Mutating a nanobody against a Pirellulaceae acylphosphatase

The target was an acylphosphatase from Pirellulaceae.

Target sequence: MSAPTTAKQYEVYYSGRVQGVGFRANARHISRRYVVTGFVRNLPDGRVHLLAEGEKEHVEQFLADIADSMAGNITAAHQSTAPASGKYVAFSIA

Starting nanobody, numbered sequentially along the chain: QVQLVESGGGLVQAGGSLRLSCGASGTIDSLYKMGWYRQASGKQRELVASILSSGSTLYADSVKGRFTISRDNAKNTVYLQMNSLKPEDTAVYYCKALQFIDDAPYRYWGQGTQVTVSS

Co-folded model of the target and the binder:
Amino acid sequence: MSAPTTAKQYEVYYSGRVQGVGFRANARHISRRYVVTGFVRNLPDGRVHLLAEGEKEHVEQFLADIADSMAGNITAAHQSTAPASGKYVAFSIA
Amino acid sequence: QVQLVESGGGLVQAGGSLRLSCGASGTIDSLYKMGWYRQASGKQRELVASILSSGSTLYADSVKGRFTISRDNAKNTVYLQMNSLKPEDTAVYYCKALQFIDDAPYRYWGQGTQVTVSS
Repeated sequence: MSAPTTAKQYEVYYSGRVQGVGFRANARHISRRYVVTGFVRNLPDGRVHLLAEGEKEHVEQFLADIADSMAGNITAAHQSTAPASGKYVAFSIA
Repeated sequence: QVQLVESGGGLVQAGGSLRLSCGASGTIDSLYKMGWYRQASGKQRELVASILSSGSTLYADSVKGRFTISRDNAKNTVYLQMNSLKPEDTAVYYCKALQFIDDAPYRYWGQGTQVTVSS
């Protein structure tokens, strides 16, 4: 029995050498391969804040690609989930 | 540490099939993503297929409909069934794994296995 699909929100805070290394541009580029919306932004404390919404499968593959491509830069990726807000129309650098 | 061991490569005629295997060993809890990349001589390494622990799969456009990735979580092994092989599939095929330890991602590569498709 497969679980029902519903749109999910994944919120991730990335720590490490994640600012000034092309992280946000890489995330935006990867997002073009998936049906995801949301944003990626730098925080004043040096972290990168990413929020992605979409079907669970698409968002999880999207996040896995980011972690894979940036693993050498990420020391922690704190993730939480919620139902999608539905308020984003694209995935953008904020 | 995680060790990845590929097997199943070899020489095959165009139109033929091969099945690659990649077994993971070591500290293998929390393996999140496993997959196959390939590198043809003189070219950049490219993704062929990946599978998440959830069962979600992703394929390169060039192999969709011909290759199937699958995963046996009990054995921590990933498989690539390659059908309808073409000479342009000739490459070294590498297994890759992504593991999270305390929210930090770690990447591991196998040593690769040669696949040669003759016309």

All structures and outcomes here were predicted by computer, and none has been tested in the laboratory.

1. The first candidate, L58N + R107K, scored far below the starting design. In CDR3, R107 had lain against target D68 and A71 and hydrogen-bonded to the D68 backbone, while L58 in CDR2 had only grazed target Y34 and Q61. Lysine keeps the charge of arginine but lacks its broad, flat hydrogen-bonding group. That may have mattered, but the candidate could not be placed reliably on the target, and neither mutation could be singled out.

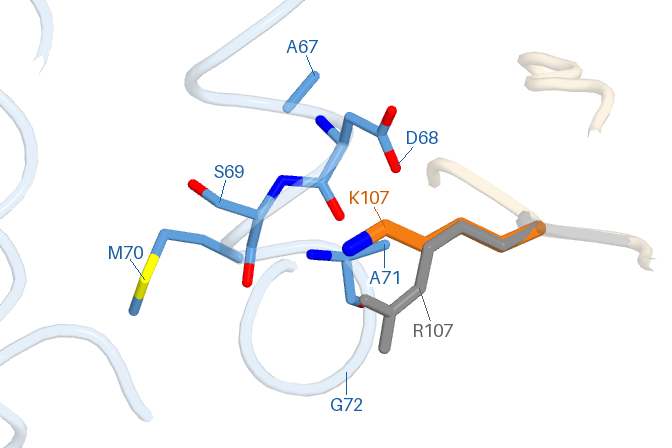
R107K overlaid on the earlier pose near target D68 and A71, with the old side chain gray, the new one orange and target residues blue. Each close-up shows one of several predicted models, with close polar atoms joined by dashes; the text follows the consensus of the predictions, so the two can differ.

2. S50A + T57I, both in CDR2, was predicted to diminish binding. Each position stayed in faint contact with target Q61, and I57 also brushed E57. Binder L58 and K96 gained packing against target Q61 and D68, respectively, but binder S56 lost its backbone hydrogen bond to Q61. Removing two hydroxyl groups beside this polar residue may have unsettled the loop.

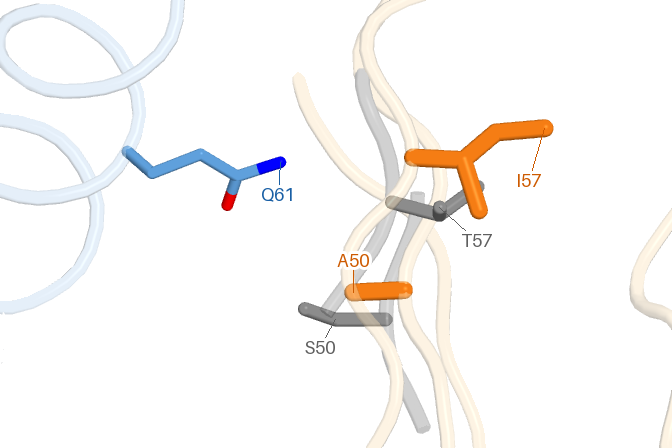
T57I and S50A beside target Q61.

3. The calculation strongly disfavored L52I + A104F. L52 in CDR2 had rested against target E60 and Q61, and A104 in CDR3 against target T75. No dependable complex emerged to show the new contacts. Phenylalanine in place of a methyl group was the more drastic change, so crowding near T75 was a plausible, unproven cause.

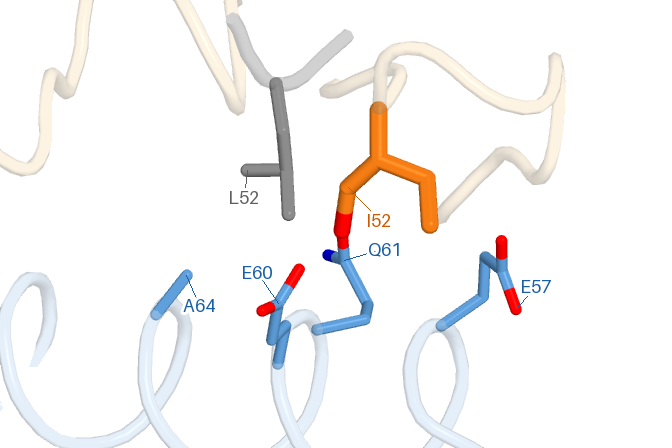
L52I among target E57, E60, Q61 and A64.

4. With S54D + P105D, predicted binding fell sharply and the binder's position became uncertain. P105 in CDR3 had covered a nonpolar patch formed by target A67, A71 and I74, and S54 in CDR2 had lightly touched target E60. Either aspartate could have been costly, one by putting a charge against that patch and the other by approaching a like charge.

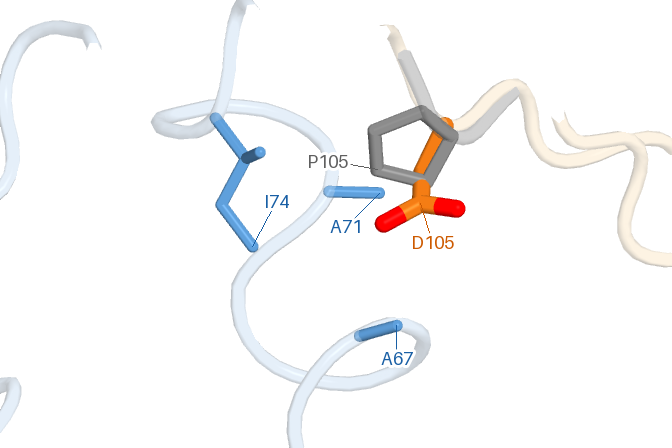
P105D overlaid on the earlier pose beside target A67, A71 and I74.

5. L58I scored about level with the starting design. Isoleucine sat more snugly against target Y34 and Q61 than leucine had, but binder A104 lost its packing against target T75. The exchange of similar side chains brought no net gain and was not kept.

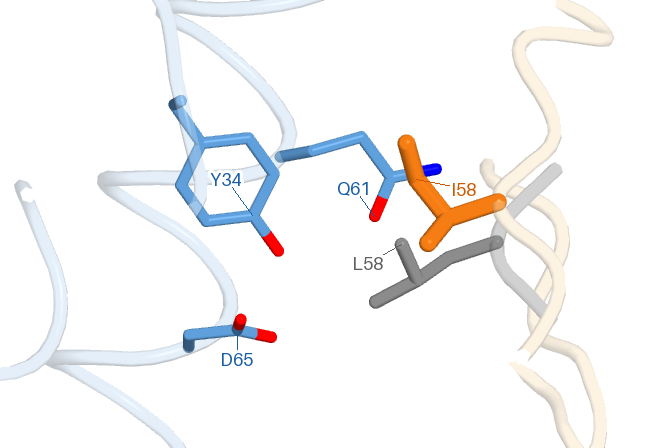
L58I near target Y34, Q61 and D65.

6. D102N + Y106H, both in CDR3, was predicted to boost binding and became the best design so far. Neither original residue had touched the target consistently. Afterwards N102 just reached target T75, H106 still made no lasting contact, and binder L98 lost its packing against target A67. These contacts did not explain the gain, although shedding a negative charge may have suited the acidic target surface.

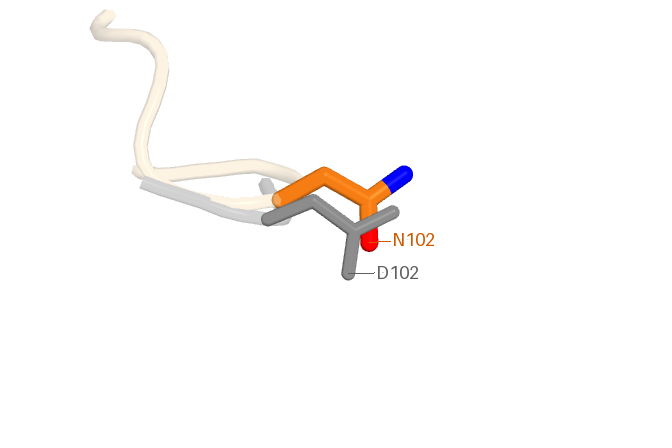
D102N, with no target residue near enough to be drawn.

7. L58Y + N102D scored below the best design so far. Tyrosine leaned against target Y34 but gave up leucine's slight contact with Q61, and the restored D102 no longer reached target T75. Binder K96 and L98 gained packing against target D68 and A67, respectively, without making up the difference. The bulky ring, the returning charge or both could have been responsible.

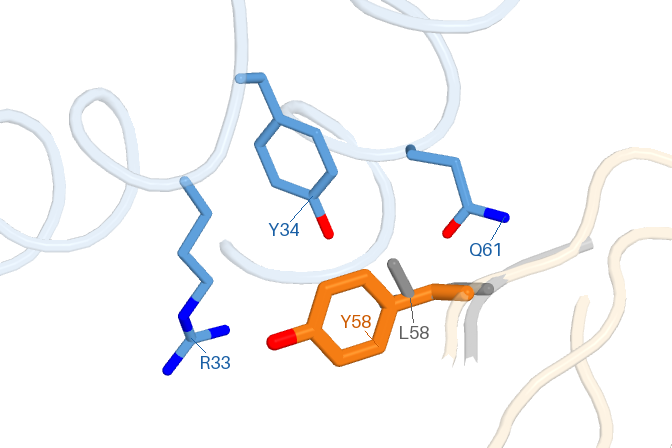
L58Y near the target's R33, Y34 and Q61.

8. On its own, L58F was strongly disfavored by the calculation. The ring pressed against target Y34 and Q61, and binder K96 gained packing against target D68, but binder S54 lost a hydrogen bond to target E60. Taken with the tyrosine and isoleucine results, this suggested that position 58 accommodated an aliphatic side chain better than an aromatic one, even when the ring made closer contact.

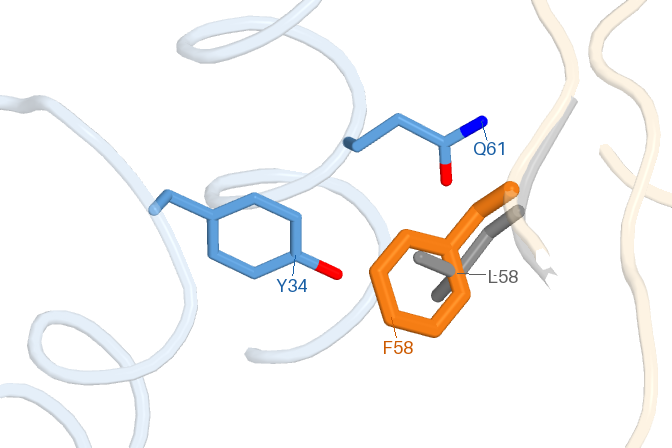
L58F beside target Y34 and Q61.

9. A large drop in predicted binding followed S56A + D103Y + A104V. In CDR2, A56 kept the contact with target E57 and the backbone hydrogen bond to Q61, but only packed against Q61 where the serine hydroxyl had bonded to it. In CDR3, D103 had touched target A76 and made a backbone-to-backbone hydrogen bond with A77, in a strand. Y103 merely rested against A77, while V104 still touched T75. The two lost hydrogen bonds were a likely cost, though no single mutation could be blamed.

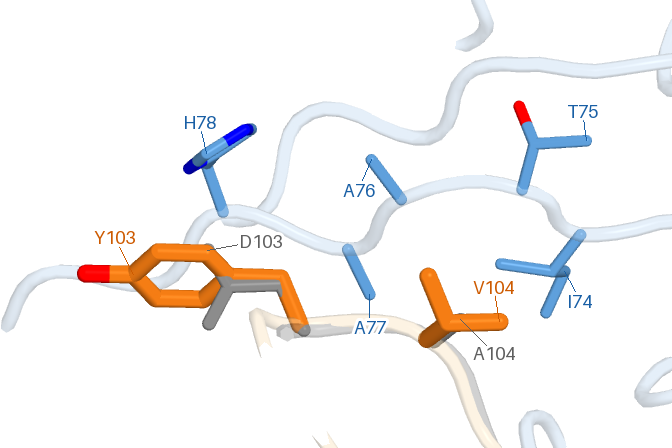
D103Y and A104V along target I74 to H78.

10. L52N + P105K scored far below the best design so far and gave no trustworthy arrangement of the two proteins. It replaced both the leucine lying against target E60 and Q61 and the proline covering target A67, A71 and I74. Charges of either sign at position 105 had now accompanied large losses, consistent with a need for a nonpolar residue, though each came with a second mutation.

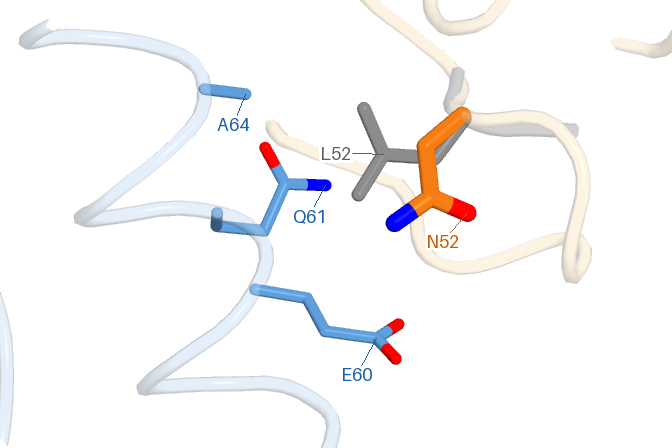
L52N overlaid on the earlier pose near target E60, Q61 and A64.

11. K33E + N102D was predicted to diminish binding severely, and its complex could not be modelled reliably. K33 in CDR1 had formed salt bridges with target D65 and D68, so glutamate probably turned attraction into repulsion. The second mutation also restored a negative charge, at a position that had only skimmed target T75.

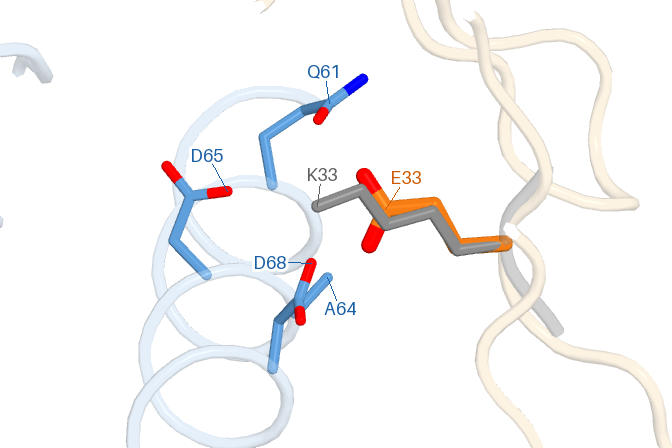
K33E overlaid on the earlier pose near target Q61, A64, D65 and D68.

12. K33R was favored by the calculation and became the best design so far. Arginine kept both salt bridges to target D65 and D68, added a hydrogen bond to Q61 and lay against A64. Binder L58 and L98 gained packing against target Y34 and A64, respectively, although the bond from binder S54 to target E60 was lost. The gain belonged to this one mutation, probably because the longer side chain and its guanidinium group could engage more of the helix while staying positive.

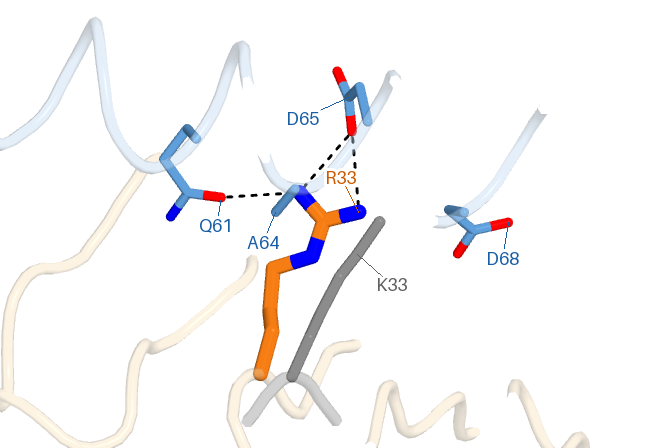
K33R beside target Q61, A64, D65 and D68.

13. S54Q + T57N + A104N scored much lower than the best design so far. S54 had been in marginal contact with target K56 and E60, T57 had grazed target Q61, and A104 had rested against target T75. The new placement was too uncertain to read contacts from. This was the third larger residue at position 104 to accompany a steep decline, hinting at limited room, although none was tested alone.

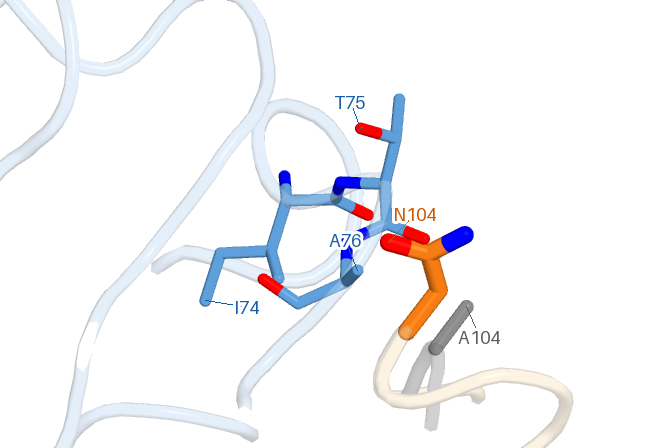
A104N overlaid on the earlier pose near target I74, T75 and A76.

14. The calculation favored D29S + D103W, and both mutations were carried forward. Position 29 in CDR1 made no persistent target contact before or after. Tryptophan preserved the packing against target A76 and the backbone hydrogen bond with A77, and it extended to H78. A broad ring lying along the strand offered a reasonable explanation, but the removal of two negative charges may also have contributed.

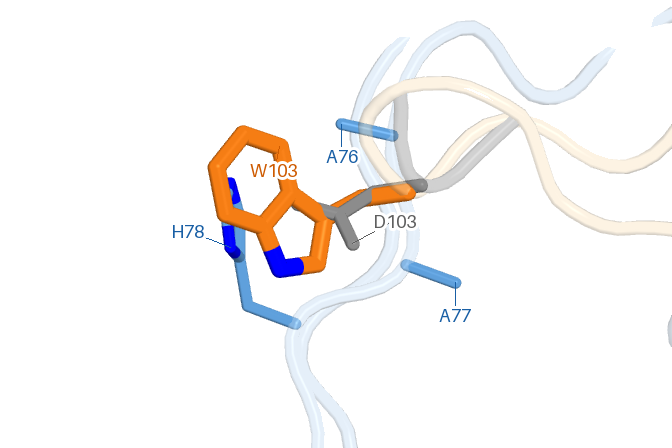
D103W beside target A76, A77 and H78.

15. L52I + T57I + W103Y scored above the best design so far and replaced it. I52 kept leucine's packing against target E60 and Q61, I57 brushed E57 as well as Q61, and Y103 retained tryptophan's contacts with A76, A77 and H78. Binder S54 and S56 gained hydrogen bonds to target E60, while binder Y32 and R33 lost packing against target A64 and D65, respectively. A better-seated CDR2 may have accounted for the gain. I52, I57 and Y103 had each appeared in a disfavored candidate, showing that a combination's result need not apply to each of its parts.

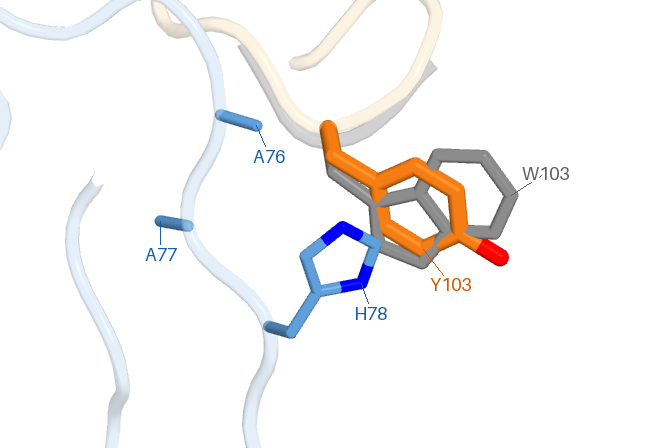
W103Y beside target A76, A77 and H78.

16. I51F + I57A + L58K, all in CDR2, was predicted to diminish binding greatly. I51 had only skimmed target Q61, I57 had brushed E57 and Q61, and L58 had nestled against Y34 and Q61. With no credible complex to inspect, the cause remained open. The added bulk at 51 could have distorted the loop, or lysine could have been a poor partner for the Y34 ring.

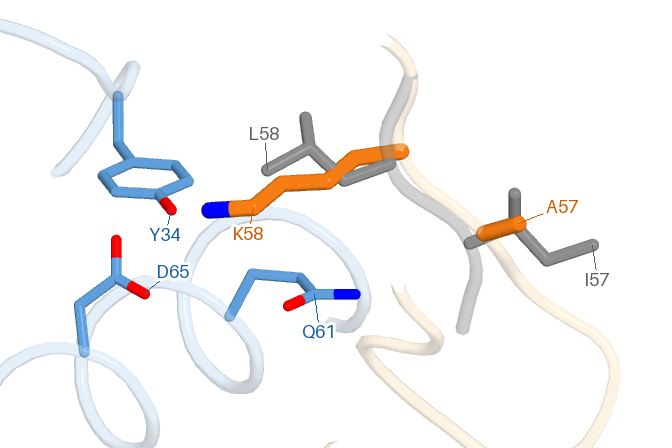
L58K and I57A overlaid on the earlier pose near target Y34, Q61 and D65.

The best design overall was candidate 15, carrying D29S + K33R + L52I + T57I + D102N + D103Y + Y106H. It scored far above the starting design, and its interface was predicted with confidence.

Final sequence: QVQLVESGGGLVQAGGSLRLSCGASGTISSLYRMGWYRQASGKQRELVASIISSGSILYADSVKGRFTISRDNAKNTVYLQMNSLKPEDTAVYYCKALQFINYAPHRYWGQGTQVTVSS

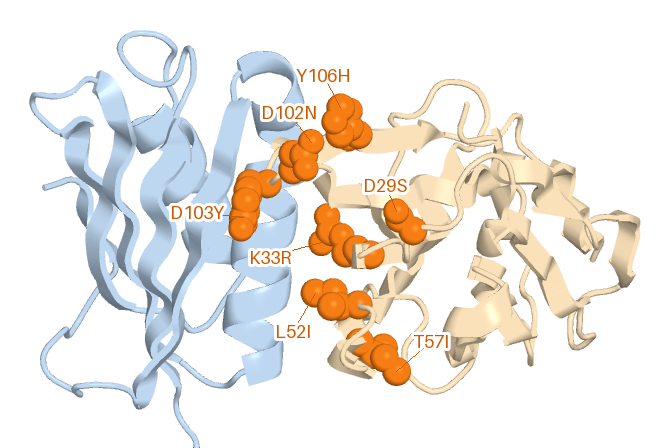
The final complex, with the target pale blue, the binder pale orange and the side chains that differ from the start shown as orange spheres.

Against this target, the predictions favored positive side chains facing the acidic helix. Arginine at binder position 33, the only improvement isolated in a single mutation, bridged target D65 and D68 and bonded to Q61, while binder K96 and R107 also paired with D68. In CDR2, the small hydroxyl-bearing S50, S54 and S56 supplied hydrogen bonds to target E60 and Q61, supported by aliphatic residues at 52 and 58. In CDR3, nonpolar L98, F100 and P105 together covered target A64, A67, A71 and I74. An aromatic residue at 103 lay against target A76 and H78 while keeping its backbone bond to A77, with the small A104 beside target T75.

The predictions argued against an aromatic ring at binder position 58. On the weaker evidence of combined mutations, they also disfavored negative charge near the acidic helix, especially at 33, any charge at 105, larger side chains at 104 and loss of the hydroxyl at 56.